The target is the enamine deaminase RidA from Alphaproteobacteria.

Target sequence: MMTNISALPLSMVRQAGDLVFISGQLSLADGKVFGDDIVTQTGRALDGLEGHLASLGLDLTDVVKTTIWITSKENFAGFNTTYAARFSAPYPARSTVVSDLVLDGALVEIEAVAQLRR

Starting nanobody (VHH), numbered sequentially along the chain: EVQLVESGGGLVQPGGSLTLSCAASGFTVSIAYMAWYRQAPGKKRELVAGISLSGYITYADSVKGRFTISRDNAKNSVYLQMNSLRAEDTAVYYCAAFPIDPDNPNGLKDYWGQGTLVTVSS

Backbone model:
């Protein structure tokens, strides 16, 4: 049972030069998946991403790449509509892939790369 | 310690207005998604309005055009202006905050206020 993220061999946020890599965000509450629909889970994953960016003085306009895993094709439209509402042009480069996810009940995971401001 | 304290609830006639306030402590409201939820007797707690860190705002369809969420970073507070109130708006209203969870930072920590009752009756 995975109950402490600090024991995992990952950095939540890792800087390399002017780029910041942000580990995949999920819709979690107290370490457990929250929400049973794609709109809720996408929104919360993006809220988490925005929270990590804010700690660096950044926001979603600084994101240059996203990678998205969704667990089924049926959820793409709901995911994409929710995602589109939070970003503006120029959009991040993006991959969206159908895959199972490690945590039971997770419908989406969003990984991002942002660029630091000068 | 994170605390969310709601105020401004009360009894109001249909068509009336109320302003709910949520004073936050233990974190800065500008670094978290902030929301108002409500729960009527016998119903599930439902989202009413939310505001993201960047100011992106979401409303439930049932309140669009009548309710306005706002954030005042200087007072570390979030507000819900409720206009054109209806009987179906009667509920306990909760302030919620969803900052990054320090123990599970790929997700959020859910904080809830104690709630403030809004009763809309003739």
């Amino acid at each position: 049972m995975m109950t402490n993220i600090s024991a995992l061999p990952l950095s939540m946020v890792r800087q390399a030069g002017d780029l910041v890599f942000i580990s995949g965000q999920l819709s979690l509450a107290d370490g457990k998946v929250f929400g049973d629909d794609i709109v809720t889970q996408t929104g919360r994953a993006l809220d988490g991403l925005e929270g990590h960016l804010a700690s660096l003085g950044l926001d979603l306009t600084d994101v240059v790449k996203t990678t998205i895993w969704i667990t089924s094709k049926e959820n793409f439209a709901g995911f994409n509509t929710t995602y589109a509402a939070r970003f503006s042009a120029p959009y991040p480069a993006r991959s969206t892939v159908v895959s199972d996810l490690v945590l039971d009940g997770a419908l989406v995971e969003i990984e991002a790369v942002a660029q630091l401001r000068r | 310690e994170v605390q969310l304290v709601e105020s401004g609830g009360g009894l109001v006639q249909p068509g009336g207005s109320l302003t709910l306030s949520c004073a936050a402590s233990g974190f800065t409201v500008s670094i978290a998604y902030m929301a108002w939820y409500r729960q009527a007797p016998g119903k599930k707690r439902e989202l009413v309005a939310g505001i993201s860190l960047s100011g992106y705002i979401t409303y439930a369809d049932s309140v669009k055009g009548r309710f306005t969420i706002s954030r005042d970073n200087a007072k570390n507070s979030v507000y819900l202006q409720m206009n054109s109130l209806r009987a179906e708006d009667t509920a306990v209203y909760y302030c919620a905050a969803f900052p990054i969870d320090p123990d599970n930072p790929n997700g959020l920590k859910d904080y809830w206020g104690q709630g403030t009752l809004v009763t809309v009756s003739s």

All structures and outcomes described here were predicted by computation, and none was tested experimentally.

The first mutant, Y56R/N104T, showed a large decrease in predicted affinity relative to the starting nanobody. In the binder, Y56 of CDR2 had rested against target A85 and R86, and N104 of CDR3 against target G31. The mutant could not be placed reliably on the target. An arginine beside target R86 may have been repelled, but the two mutations were not separated. The starting nanobody remained the template, meaning the best design so far, on which the next mutant was built.

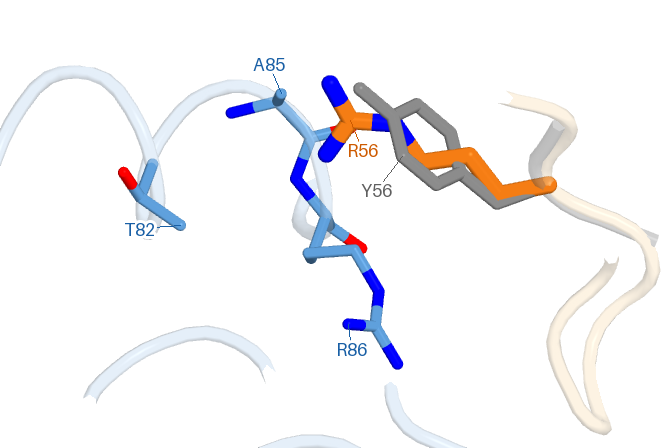
Y56R superimposed on the template's pose near target T82, A85 and R86, with the old side chain in gray, the new one in orange and target residues in blue. The close-ups each come from a single predicted structure, whose polar contacts are dashed; the text goes by what most predictions agree on, which may be fewer bonds.

With I31T/L53P, predicted affinity increased. In CDR1, I31 had made no consistent contact, whereas T31 lay against target A54. In CDR2, proline kept the contact that leucine had made with target E50. Nearby, binder S52 gained a hydrogen bond to that glutamate, while binder K109 stopped packing against target D30. Proline restricts the backbone and may have steadied CDR2, although either mutation could account for the gain. Both entered the template.

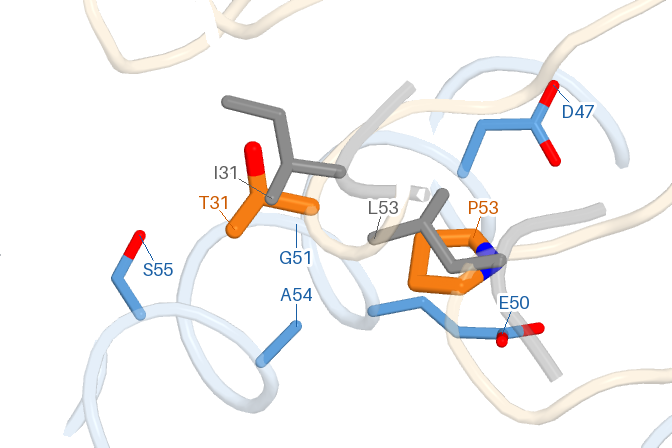
I31T and L53P with target D47, E50, G51, A54 and S55.

D110K, in CDR3, caused predicted affinity to decrease sharply. The aspartate had formed a salt bridge with target R44, and the lysine mutant had no dependable binding mode. Reversing the charge probably turned an attraction into a repulsion, so D110 was retained.

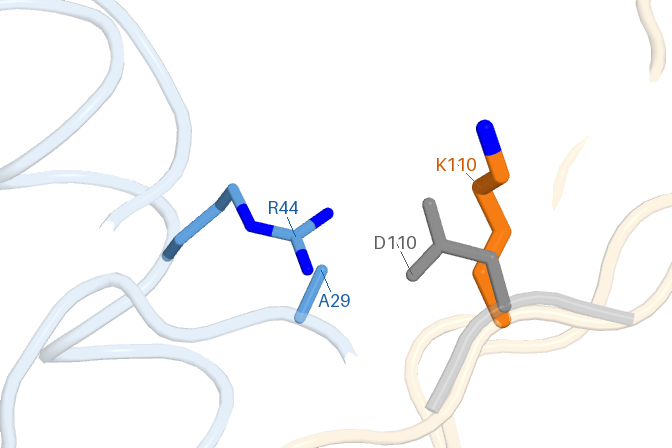
D110K overlaid on the template's pose, beside target A29 and R44.

P53D/N106Y also gave a large decrease in predicted affinity. Binder P53 had touched target E50. Binder N106, in CDR3, had lain against target I5 and M12 while its backbone hydrogen-bonded to that of target L26. The mutant's placement was too uncertain to reveal new contacts. An aspartate facing a glutamate is a plausible liability, but the tyrosine's share of the loss is unknown.

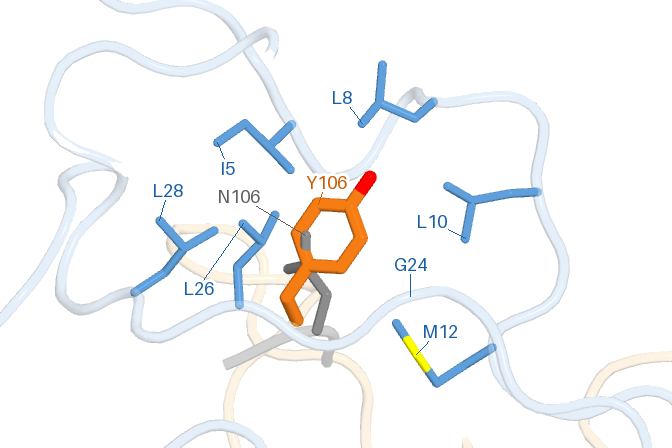
N106Y among target I5, L8, L10, M12, L26 and L28.

Predicted affinity increased for Y33K/L108V. In CDR1, lysine took over the tyrosine's contact with target D47, putting a positive charge near an acidic side chain. In CDR3, V108 still touched target D47 but lacked the leucine's packing against target R44 and its backbone hydrogen bond with target L28. Binder S54 also lost its backbone hydrogen bond to target E50, and binder Y56 its contact with target R86. Since the contacts mostly showed losses, better charge matching at position 33 was only a possible explanation. The double mutant became the template.

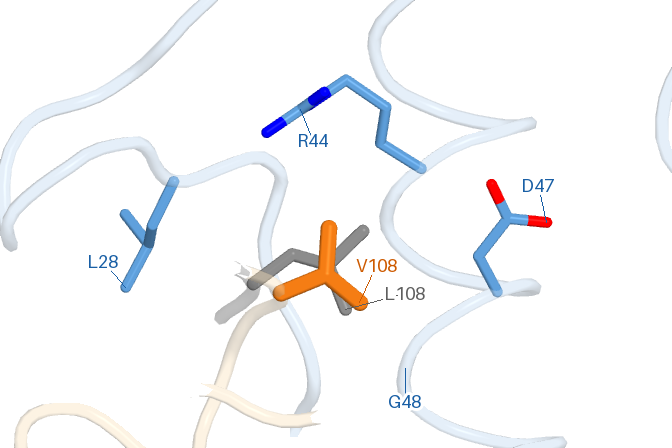
L108V with target L28, R44, D47 and G48.

The CDR3 mutation K109L decreased predicted affinity greatly. Lysine had made a salt bridge with target D30, and with leucine no convincing complex emerged. Leucine offers a carboxylate neither a charge nor a hydrogen bond, which may have made it a poor neighbor for this target loop.

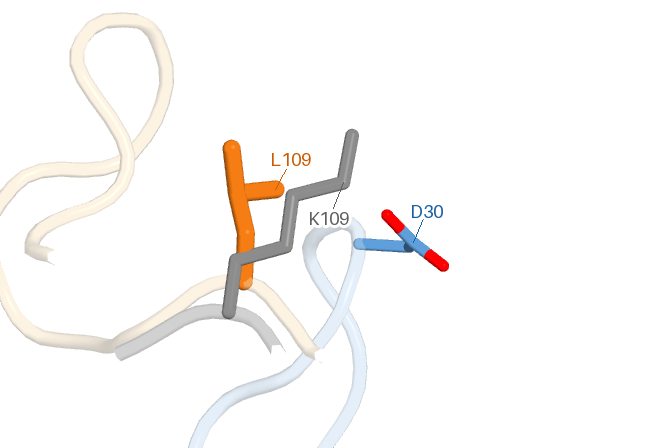
K109L next to target D30.

For N106F/G107D, predicted affinity decreased steeply. Binder N106 had contacted target I5, M12 and L26, while binder G107 had only grazed target Q25, L26 and L28. Neither new residue could be positioned with confidence. Glycine fits tight spaces and allows unusual backbone angles, so replacing it may have distorted CDR3, though this pair alone could not show which mutation was responsible.

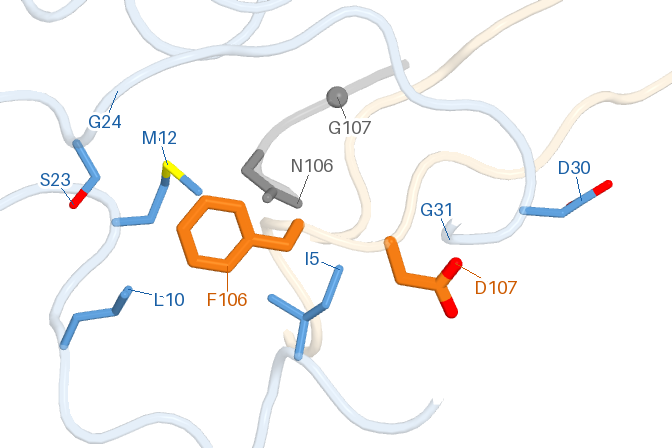
N106F and G107D with target I5, L10, M12, G24, D30 and G31.

N104K/N106W led to a large decrease in predicted affinity. In the template, N104 had met target G31, and N106 had sat against target I5 and M12 with its backbone bonded to target L26. The mutant had no well-defined position on the target. Two larger side chains, one of them charged, may have been more than this stretch of CDR3 could accommodate.

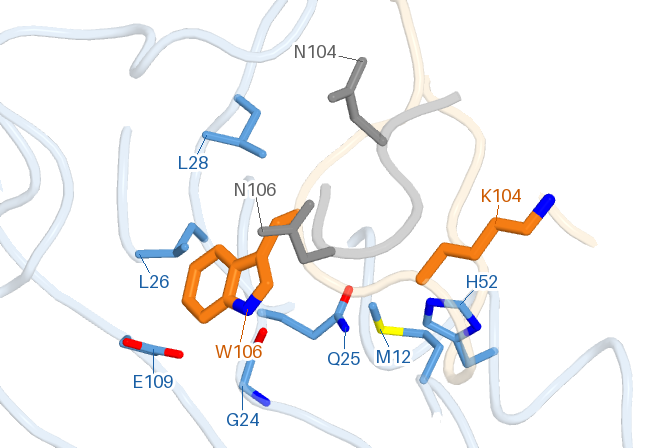
N104K and N106W superimposed on the template's pose, near target M12, G24, Q25, L26, L28, H52 and E109.

When K33S was introduced alone, predicted affinity decreased markedly. Binder K33 had lain against target D47, and the serine mutant yielded no trustworthy complex. Serine is short and neutral, so it probably supplied neither the reach that tyrosine and lysine shared nor the favorable charge of lysine. The template kept K33.

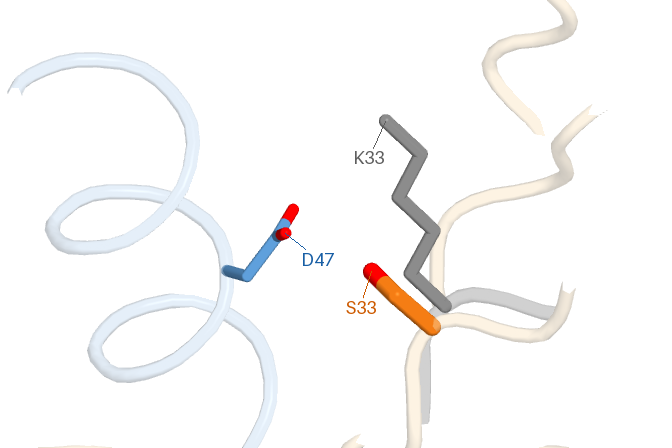
K33S beside target D47.

I100V/V108A strongly decreased predicted affinity. In CDR3, I100 had covered G48, G51 and H52 on a target helix, and V108 had touched target D47. Glycines leave a helix surface open for a partner's nonpolar side chain to lie close. Shortening both binder residues probably left that helix poorly covered, although the mutant's geometry was too uncertain to confirm it.

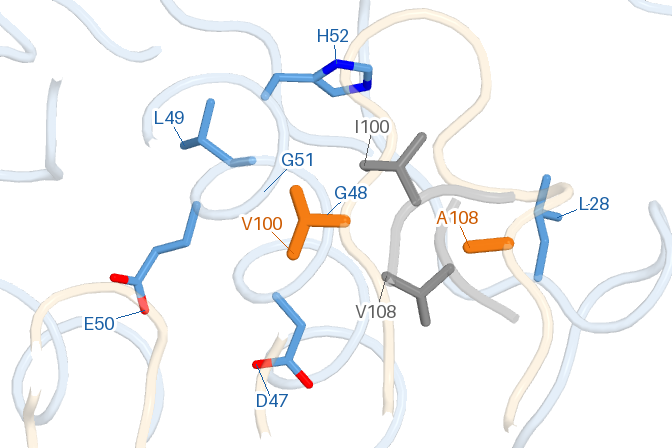
I100V and V108A overlaid on the template's pose, with target L28 and the stretch from D47 to H52.

A large decrease in predicted affinity followed S54Y/N106Y. Binder S54, in CDR2, had hydrogen-bonded to target E50 and touched target D59, while binder N106 had engaged target I5, M12 and L26. No reliable arrangement was found for the mutant. Tyrosine holds its hydroxyl much farther from the backbone than serine does and may have been unable to keep the hydrogen bond, but N106Y could also have contributed.

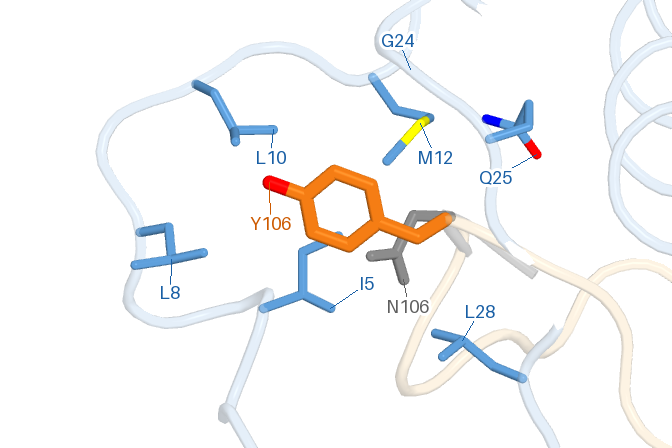
N106Y with target I5, L8, L10, M12, G24, Q25 and L28.

With I100T/G107R, predicted affinity decreased greatly. The template had set I100 against target G48, G51 and H52, with G107 just brushing the target loop around L26. Where the mutant would sit was unclear. Threonine made a nonpolar contact residue smaller and more polar, and arginine added a long side chain where there had been none, so either could have disturbed the fit.

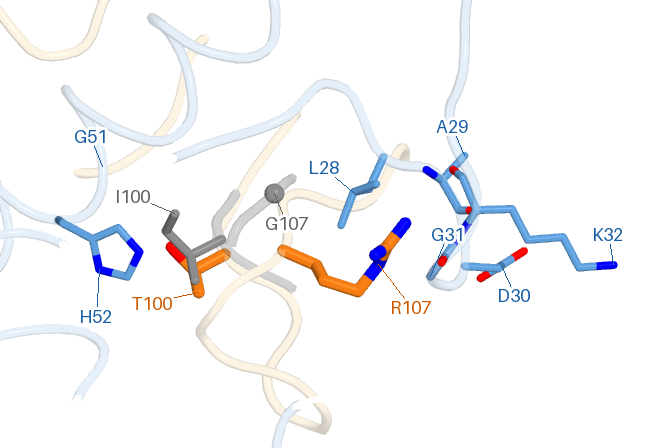
I100T and G107R placed on the template's pose, near target L28 through K32, G51 and H52.

I100T/P105S likewise produced a steep decrease in predicted affinity. Besides the helix contacts of I100, the template had CDR3 residue P105 resting on target M12 and hydrogen-bonding through its backbone to target H52. The mutant gave no credible binding mode. Serine retains a backbone carbonyl but lacks the rigid, nonpolar ring of proline, so the pair may have sacrificed both packing and loop shape.

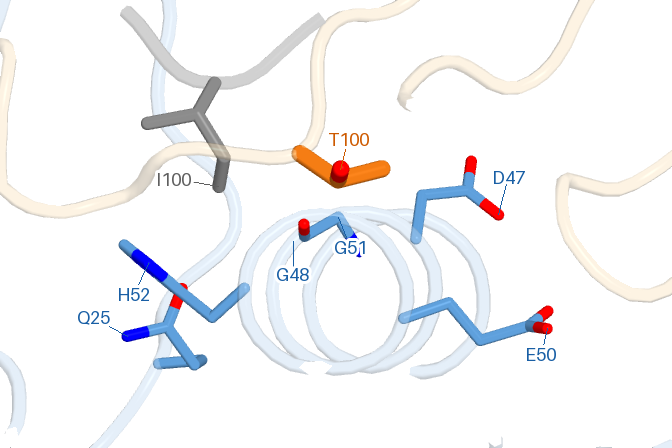
I100T superimposed on the template's pose, with target Q25, D47, G48, E50, G51 and H52.

Predicted affinity decreased sharply for S52T/P105D. In this template, binder S52 made only glancing contact with target E50, while binder P105 engaged target M12 and H52. The mutant's contacts could not be established. Placing a carboxylate against methionine seems the harsher change, but an effect of the added methyl group at position 52 could not be excluded.

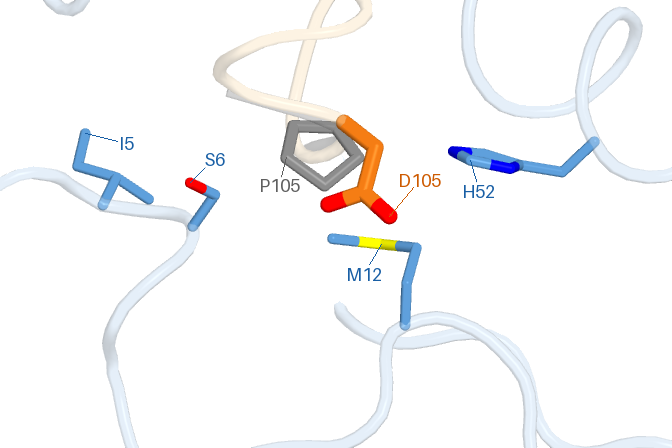
P105D among target I5, S6, M12 and H52.

N106F/K109Y left predicted affinity essentially unchanged. Binder F106 kept the backbone hydrogen bond with target L26 and extended the packing from target I5 and M12 to L8 and L10. Binder Y109 lay against target D30 in place of the salt bridge. Elsewhere, the backbone of binder P105 gained a hydrogen bond to target Q25, and binder D101 was no longer close to the like charge of target D30. These gains may have offset the lost ion pair. The result showed that phenylalanine could fit at 106, at least alongside Y109, making G107D the likelier cause of the loss in N106F/G107D. The template was left as it was.

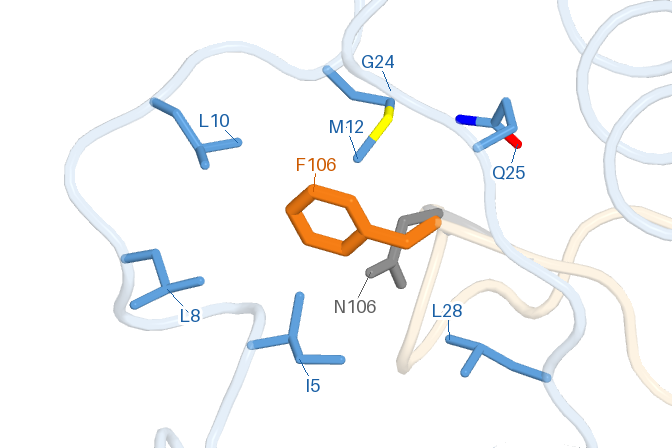
N106F surrounded by target I5, L8, L10, M12, G24, Q25 and L28.

V108L, which restored the starting residue, brought a large increase in predicted affinity. Valine had touched only target D47, whereas leucine also reached target R44 and recovered the backbone hydrogen bond with target L28. In CDR2, P53 gained contact with target G51, S54 a backbone hydrogen bond to target E50, and Y56 contact with target A85. Leucine is longer and branches farther from the backbone, which may have let both loops settle more closely. This mutant became the template. It differed from the I31T/L53P design only by Y33K, so that mutation was evidently the beneficial half of Y33K/L108V.

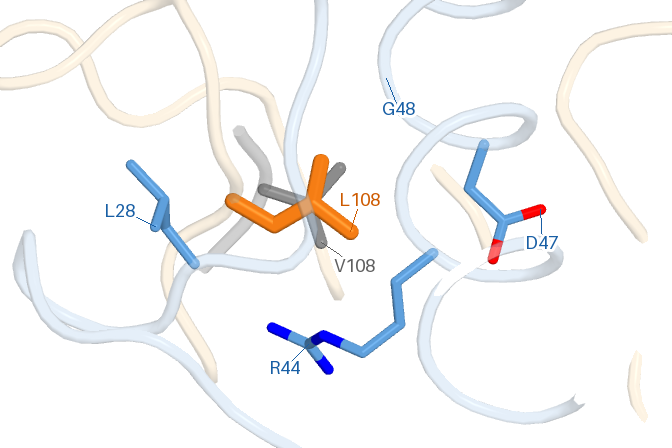
V108L with target L28, R44, D47 and G48.

For N106S/D110R, there was a large decrease in predicted affinity. Binder S106 kept the backbone bond with target L26 and added a hydrogen bond to the backbone of target G24, but gave up the packing against target I5 and M12. Binder R110 lost the salt bridge with target R44 and merely skimmed target D30 and F34. Binder L108 also stopped packing against target R44 and D47. The new hydrogen bond apparently could not make up for these losses, and the result agreed with the earlier charge reversal, D110K.

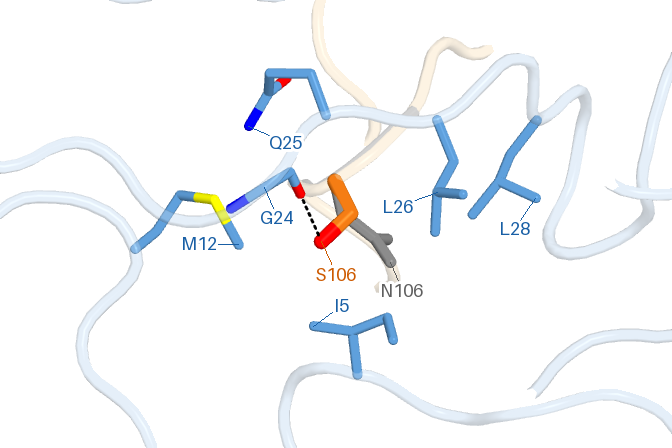
N106S with target I5, M12, G24, Q25, L26 and L28.

G107V/L108H decreased predicted affinity greatly. Binder G107 had lightly touched target Q25, L26 and L28, and binder L108 had linked the backbone of target L28 with target R44 and D47. The mutant could not be positioned reliably. A branched residue in place of glycine may have strained the loop, and a polar ring may have packed less well than leucine. Neither mutation was kept.

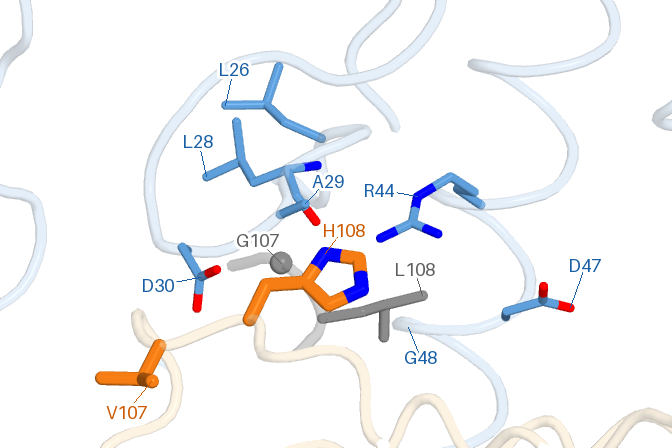
G107V and L108H overlaid on the template's pose, near target L26, L28, A29, D30, R44, D47 and G48.

The best design overall was the template obtained with V108L. It differed from the starting nanobody by I31T/Y33K/L53P, had much higher predicted affinity, and formed a confidently modelled interface.

Final sequence: EVQLVESGGGLVQPGGSLTLSCAASGFTVSTAKMAWYRQAPGKKRELVAGISPSGYITYADSVKGRFTISRDNAKNSVYLQMNSLRAEDTAVYYCAAFPIDPDNPNGLKDYWGQGTLVTVSS

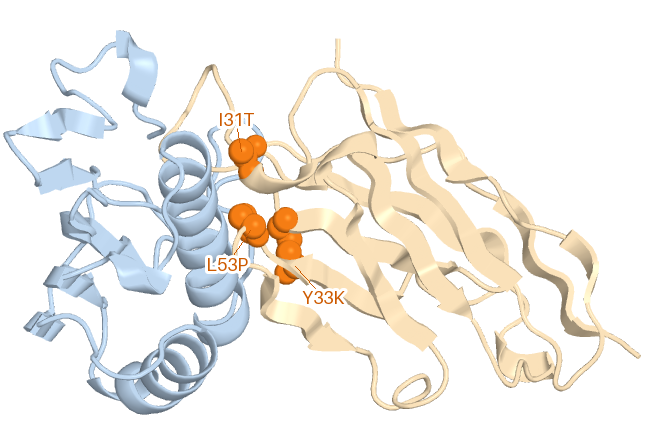
The whole final complex, with the target in pale blue, the binder in pale orange and the side chains that differ from the start as orange spheres.

Taken together, the predictions favored a binder whose CDR3 engaged both the target helix from R44 to H52 and the neighboring target loop from L26 to G31. The clearest preferences, each supported by a single mutation, were leucine over valine at binder position 108, aspartate over lysine at 110 opposite target R44, and lysine over leucine at 109 opposite target D30. Double mutants gave less direct support for a full-sized nonpolar side chain at 100, proline at 105 and glycine at 107. Binder position 106 bonded to target L26 through its backbone and faced a nonpolar patch around target I5 and M12. Asparagine served there, and phenylalanine paired with Y109 did about as well.

Outside CDR3, the predictions favored lysine at binder position 33, which formed a salt bridge with target D47 in the final model despite lying near target R86. They also favored T31 and P53 as a pair, with binder S52 and S54 hydrogen-bonding to target E50 and binder Y56 lying against target A85 and R86. The changes to avoid, as far as these predictions went, were those that reversed the charge facing target R44, shortened the side chains at 33 or 108, or came in pairs that altered binder I100, P105 or G107.